# Side-chain swaps in a minibinder against a CENP-V/GFA domain protein

Target, a CENP-V/GFA domain-containing protein from Burkholderiaceae: MSEIQGGCLCGAVRYESADTAITSVVCHCSQCQKQSGSAFSINLVVPAAGFRVIASALATYHDVGDSGLAVLRHFCTRCGSPVYSELDANPGVVAVKAGTLDDPSRVHPQLHMWRDSAQPWVEIADDAVCFPRNAVA

Starting minibinder, 64 residues: GKMTRKMAFDWLERGLEINEEAKKTGSKQLRALVKFYYKMLKANFKAAGVPKDEAEKQLAKLKQ

Co-folded model of the target and the binder:
């Protein structure tokens, strides 16, 4: 049975993996705010090797991250849902948008990146581990 | 792109620097970051095709 399952709003993009998620992260950066249409993105970090996508309407926005390396933001062309991203800075994983999981209630993100860009009206738990920018810088 | 051996070891080098600072300061935030690096490196070494015994030896450095 797949450990991770999900897809876009309309069902044209589906994904699965038998692997356990490595971790989960909230990113407050401005690119994530715009791409998600929200105050932040919630990302489930999953090994790339076991991640499988079946899609009839998938496209990619080619973005550039803070490192200058590509960030490939995959989304559904039918419904617009952002689904997952690939990072040239860490090609061993994919970042799955937690809201696209079939059961997102099991996600417990405790790491926050780009806290410096967080909207002032967003409440962050007192015990959250926050980084001013990304965790690798 | 593809996870390469060089990329995995670059991540390790950064994790070791963070681990030294965590030990020096006792920072809970840096300790959490070291745990994040450990999890990512385990996946990165596997993706880069680094032999398991070599990967375990390298990962052990983050617990020192």
């Amino acid at each position: 049975m797949s450990e991770i399952q999900g897809g876009c709003l309309c069902g044209a993009v589906r994904y699965e993996s038998a692997d356990t998620a490595i971790t989960s992260v909230v990113c407050h950066c401005s690119q994530c705010q715009k791409q998600s249409g929200s105050a932040f993105s919630i990302n489930l970090v999953v090994p790339a090797a076991g991640f499988r996508v079946i899609a009839s309407a998938l496209a990619t926005y080619h973005d550039v991250g803070d490192s200058g390396l590509a960030v490939l933001r995959h989304f559904c062309t039918r419904c617009g849902s952002p689904v997952y991203s690939e990072l040239d800075a860490n090609p061993g994983v994919v970042a799955v948008k937690a809201g696209t999981l079939d059961d997102p209630s099991r996600v417990h993100p405790q790491l926050h990146m780009w806290r410096d860009s967080a909207q002032p009206w967003v409440e962050i738990a007192d015990d959250a581990v926050c980084f001013p920018r990304n965790a690798v810088a | 792109g593809k996870m390469t051996r060089k990329m995995a070891f670059d991540w390790l080098e950064r994790g070791l620097e963070i681990n030294e600072e965590a030990k020096k300061t006792g920072s809970k935030q840096l300790r959490a970051l070291v745990k994040f690096y450990y999890k990512m490196l385990k996946a990165n070494f596997k993706a880069a095709g680094v032999p398991k015994d070599e990967a375990e030896k390298q990962l052990a450095k983050l617990k020192q």

The site combined target strand residues, including I22, T23, V93, L111 and M113, with loops around N90–P91 and V129–V136. The binder's N-terminal loop and helix 1 lay against N90, P91 and V136, while helix 2 covered the strands and the V129–A135 stretch. All structures and outcomes were computed, and none was confirmed by experiment. Each design was compared with its parent, the best binder up to that point.

## 1. R14E

Relative to the parent, R14E neither raised nor lowered predicted affinity appreciably. In helix 1, R14 had grazed target A137, and E14 grazed target V136. Charge probably mattered little at so marginal a contact. The parent was kept.

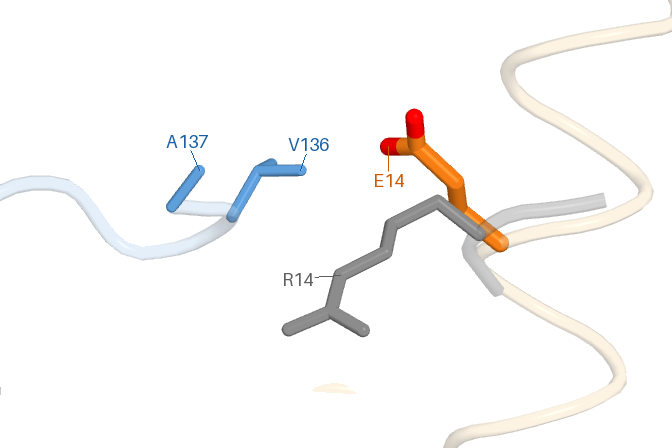
R14E near target V136 and A137, with the old side chain gray, the new one orange and target residues blue. These views use one predicted model apiece and draw its polar contacts as dashes; the description keeps to bonds found in a majority of the models.

## 2. Q29V/M40Y

The predicted outcome of Q29V/M40Y was a loss of affinity. In helix 2, Q29 had hydrogen-bonded to the backbone of target C130, and M40 had rested on target V45 and V93. Valine cannot make that side-chain bond, and tyrosine is bulkier than methionine, so either swap could have been responsible. No reliable pose emerged, and both were dropped.

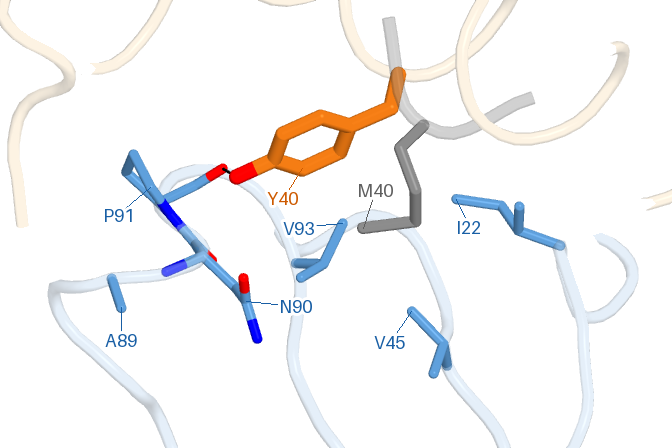
M40Y near target I22, V45, N90 and V93.

## 3. M40K

M40K looked like a large step backward in predicted binding and was rejected. Its placement was uncertain, but putting a charge where methionine had met target V45 and V93 was probably costly, since valines offer nothing to replace the water around it.

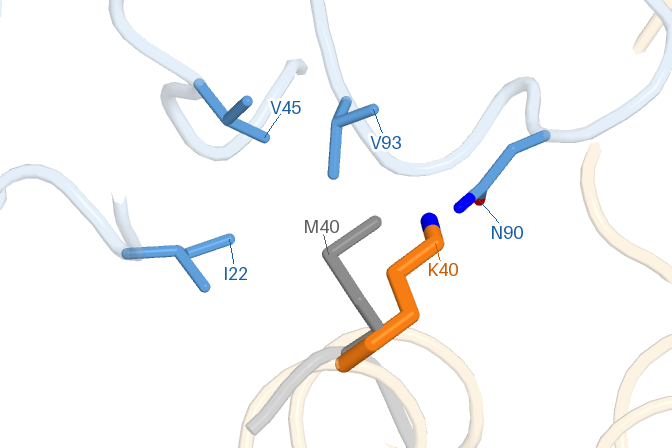
M40K laid onto the parent's pose, near target I22, V45 and V93.

## 4. K2Y/M7E

With K2Y/M7E in place, the modelled binder underperformed the parent. K2, in the N-terminal loop, had only brushed target P91, whereas M7 in helix 1 had packed against it. Glutamate seemed a poor partner for a proline ring, but the paired swaps and uncertain pose left the cause open. Neither was kept.

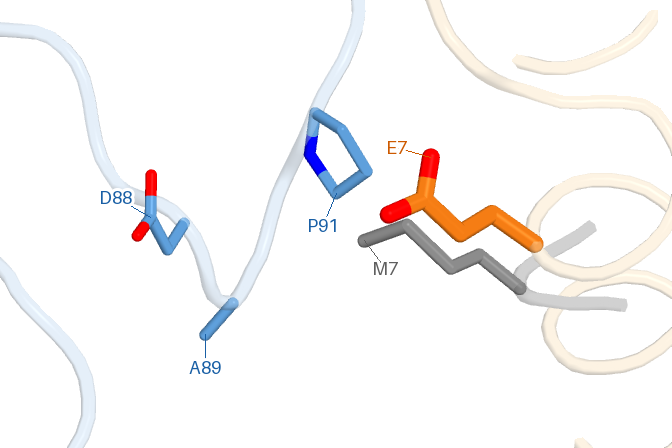
M7E near target D88, A89 and P91.

## 5. M7Y/R14Y

Bearing M7Y/R14Y, the binder was predicted to bind far less strongly. Rigid rings replaced two flexible helix 1 side chains, one against target P91 and one barely reaching target A137. They may have fitted poorly, though there was no dependable pose to show it. The pair was discarded.

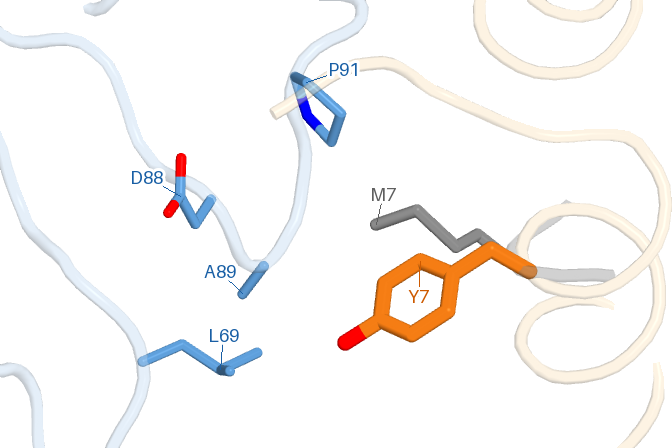
M7Y laid onto the parent's pose, near target L69, D88, A89 and P91.

## 6. M40F/N44S

M40F/N44S lowered predicted affinity and was set aside. Phenylalanine kept position 40 nonpolar, but may have suited target V45 and V93 less well than flexible methionine. N44, also in helix 2, had only skimmed target N90. The pose was unresolved, and the two effects could not be separated.

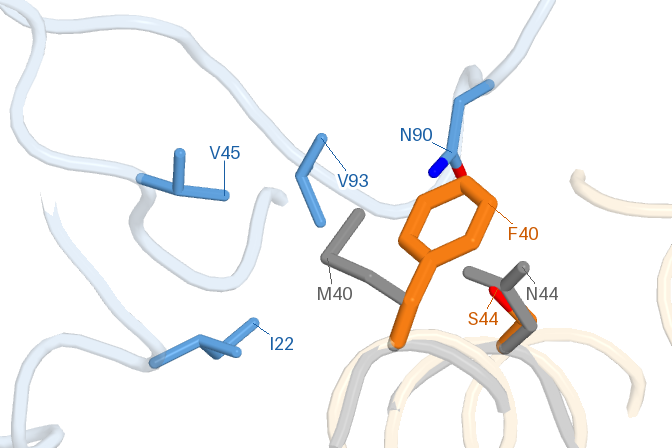
M40F/N44S laid onto the parent's pose, near target V45, N90 and V93.

## 7. M40S/N44Q

For M40S/N44Q, the prediction was a loss of affinity, and the parent stood. Serine is too small and polar to replace methionine's packing on the target valines, while glutamine lengthened the amide near target N90. Either could have contributed, and the binder was not placed with confidence.

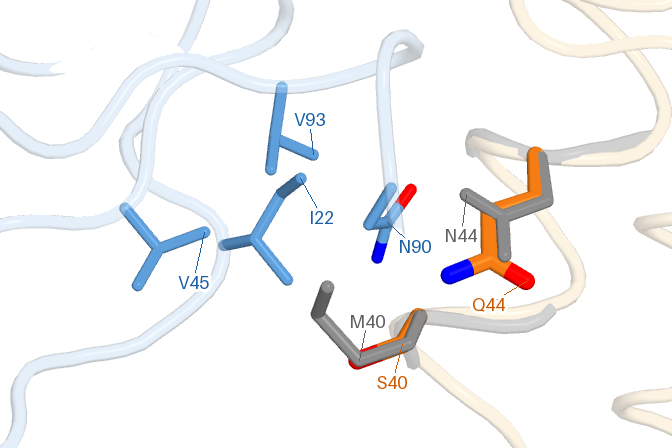
M40S/N44Q laid onto the parent's pose, near target V45, N90 and V93.

## 8. N44E

N44E was a step backward in the model and was not adopted. The slight contact between binder N44 and target N90 did not explain this, and no reliable pose was found. The loss suggested that the position 44 swaps might have contributed in designs 6 and 7.

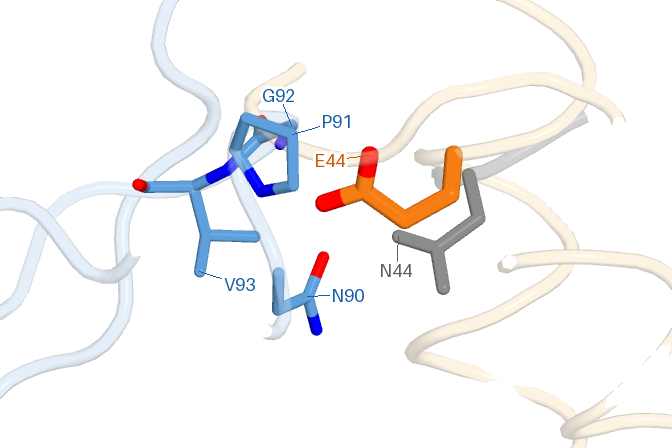
N44E laid onto the parent's pose, near target N90, P91, G92 and V93.

## 9. M3L

With M3L in place, the binder was expected to underperform the parent. M3 had reached from the N-terminal loop onto target N90 and P91. Leucine is also nonpolar but shorter and branched, so shape may have mattered, although the new pose was uncertain. M3 was retained.

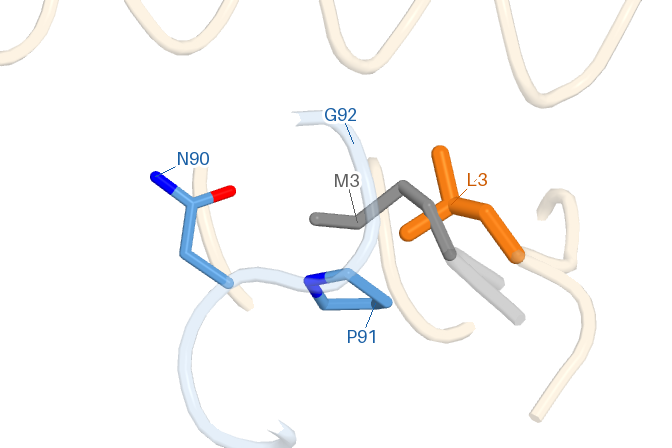
M3L near target N90, P91 and G92.

## 10. K2R

Bearing K2R, the binder had roughly unchanged predicted strength. Arginine preserved the positive charge and, like lysine, made only glancing contact with target P91. The swap was not carried forward.

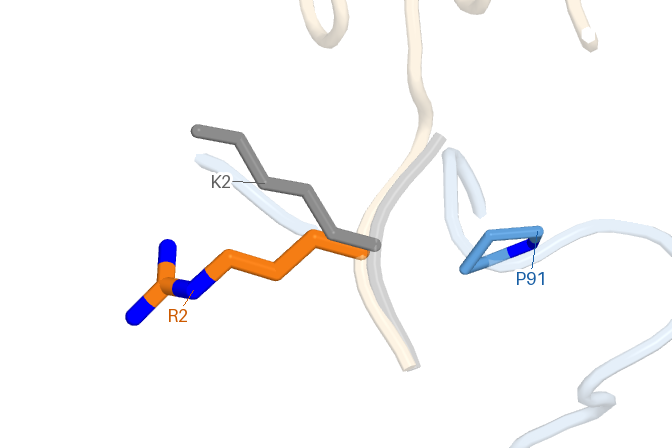
K2R beside target P91.

## 11. M7E

M7E alone lowered predicted affinity and was dropped. It could therefore account for the loss in design 4 without K2Y. No trustworthy pose resulted, but a carboxylate probably covered target P91 less well than methionine, and nearby target D88 may have repelled it.

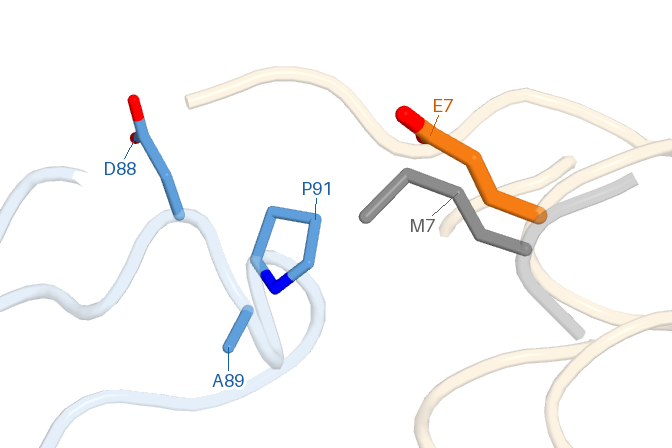
M7E near target D88, A89 and P91.

## 12. W11Y/K52A

The predicted outcome of W11Y/K52A was a large loss of affinity. W11 in helix 1 had bridged two target loops at N90 and V136, while K52 in helix 3 had no consistent target contact. The smaller ring was thus the likelier cause, though it was not tested alone and the pose was unreliable. Both swaps were rejected.

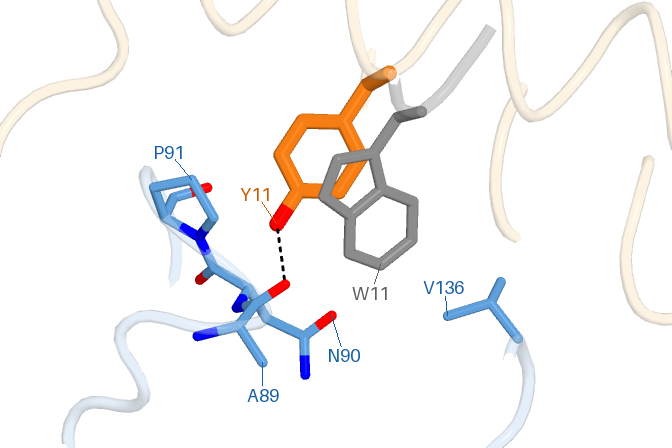
W11Y near target A89, N90, P91 and V136.

## 13. M7D/K39M

M7D/K39M looked like a setback for predicted binding and was discarded. Aspartate again put an acid where M7 had covered target P91, consistent with the M7E result. K39 in helix 2 had lightly touched target I22. With no firm pose, the effect of methionine there remained unknown.

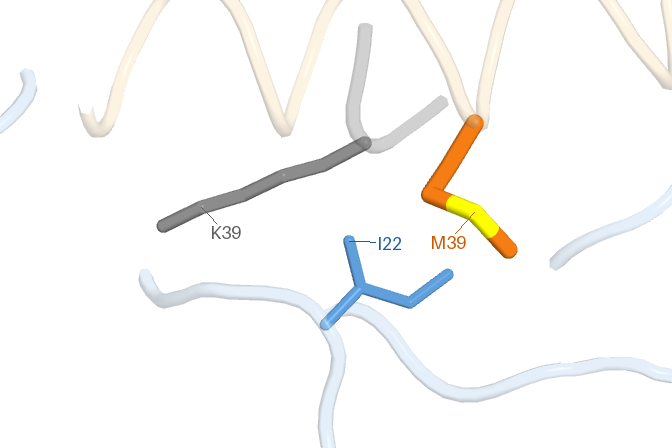
K39M beside target I22.

## 14. K2Q/F36D

With K2Q/F36D in place, the modelled binder roughly matched the parent. Q2 brushed target P91, as K2 had. F36 in helix 2 had packed on target T23, L111 and M113, whereas D36 met only T23 and hydrogen-bonded to it.

The pose shifted. Binder W11 gained target A135 and A137, and binder Q29 gained target V129. Binder A32 left V129, and binder M40 left target V45 and V93. The new contacts may have offset the lost packing, but the parent was kept.

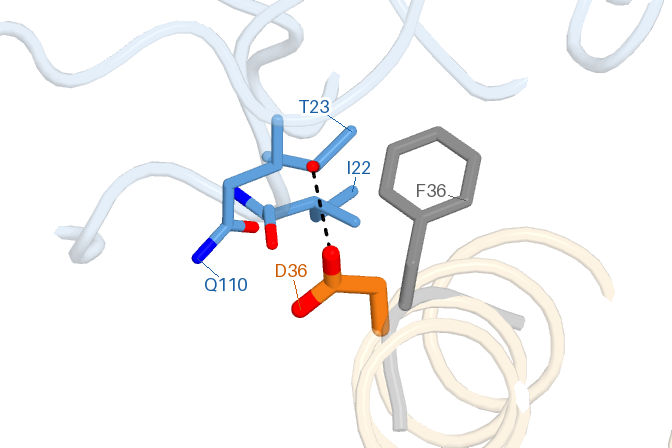
F36D with the old binder laid onto the new pose, near target I22, T23 and Q110.

## 15. Y37M

Bearing Y37M, the binder was predicted to bind far more strongly, and it became the new parent. Y37 in helix 2 had hydrogen-bonded to the backbone of target A135; M37 instead packed on target V136. Binder Q29 gained target V129 and binder A43 gained target P47, while binder M40 lost target V45 and V93. A slimmer, flexible side chain may have let the helix settle better, outweighing the lost hydrogen bond.

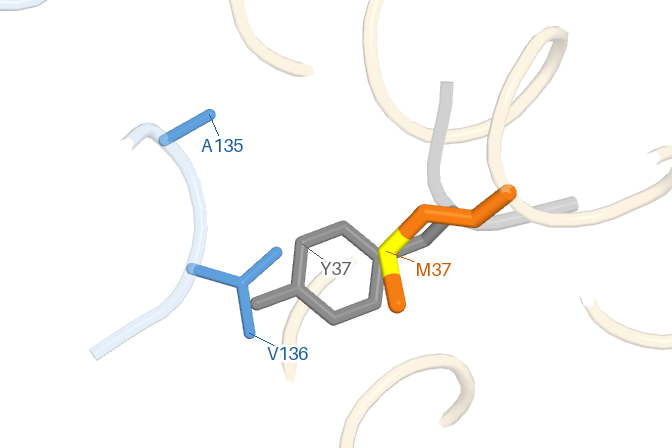
Y37M beside target A135 and V136.

## 16. G1S/A32V

Relative to the Y37M parent, G1S/A32V raised predicted affinity greatly, and both swaps were kept. G1 had hydrogen-bonded to target D88 through its backbone; S1 also bonded to D88, with a hydroxyl now available to the carboxylate. In helix 2, V32 offered target V129 more nonpolar surface than alanine had. Binder I18 also gained contact with target V136. Neither swap was tested alone, so the credit could not be divided.

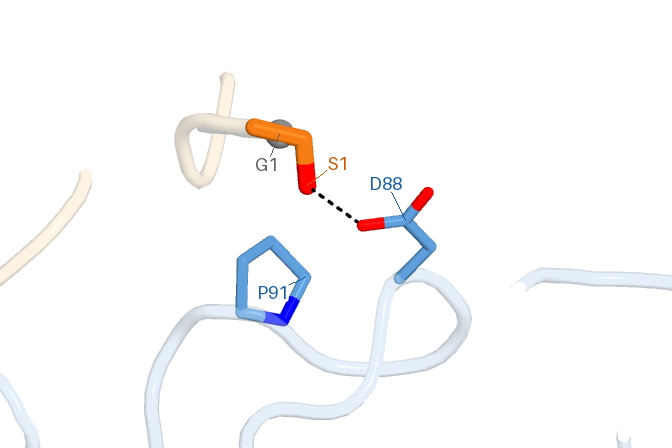
G1S near target D88 and P91.

## Final design

The best design overall carried G1S/A32V/Y37M. It had a confidently modelled interface and far higher predicted affinity than the start.

Final sequence: SKMTRKMAFDWLERGLEINEEAKKTGSKQLRVLVKFMYKMLKANFKAAGVPKDEAEKQLAKLKQ

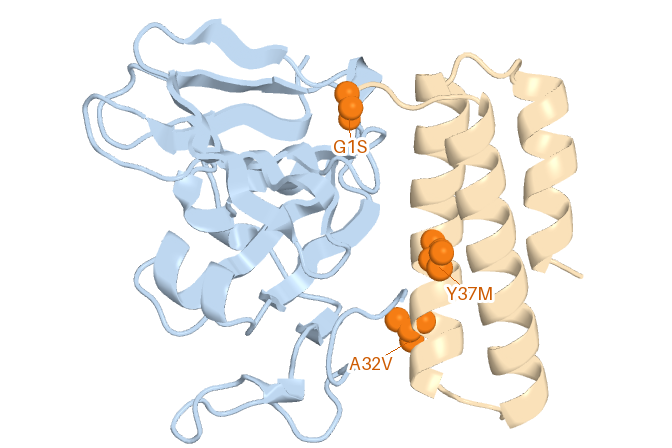
The final complex, with the target pale blue, the binder pale orange and the G1S/A32V/Y37M side chains as orange spheres.

## What the predictions favor

The predictions favored largely nonpolar coverage of two target loops. At the first, binder M3 and M7 lay on target P91, and binder S1 hydrogen-bonded to target D88. Binder W11 spanned both loops, bonding to the backbone of target A89 and packing on target N90 and V136.

At the second loop, methionine was preferred to tyrosine at binder position 37, joining binder R14 and I18 around target V136. Binder V32 met target V129, binder L33 met target F131 and A135, and the amide of binder Q29 bonded to the backbone of target C130. On the strands, binder K39 and M40 covered target I22, and binder A43 met target P47. Binder F36 lay on target T23, Q110 and L111, although aspartate was tolerated there alongside K2Q in a shifted pose.

The single swaps to avoid were leucine at binder position 3, glutamate at 7 or 44, and especially lysine at 40. Every design replacing M7, W11 or M40 lost predicted affinity, though most carried a second swap. Positions 2 and 14 accepted some polar replacements without predicted benefit.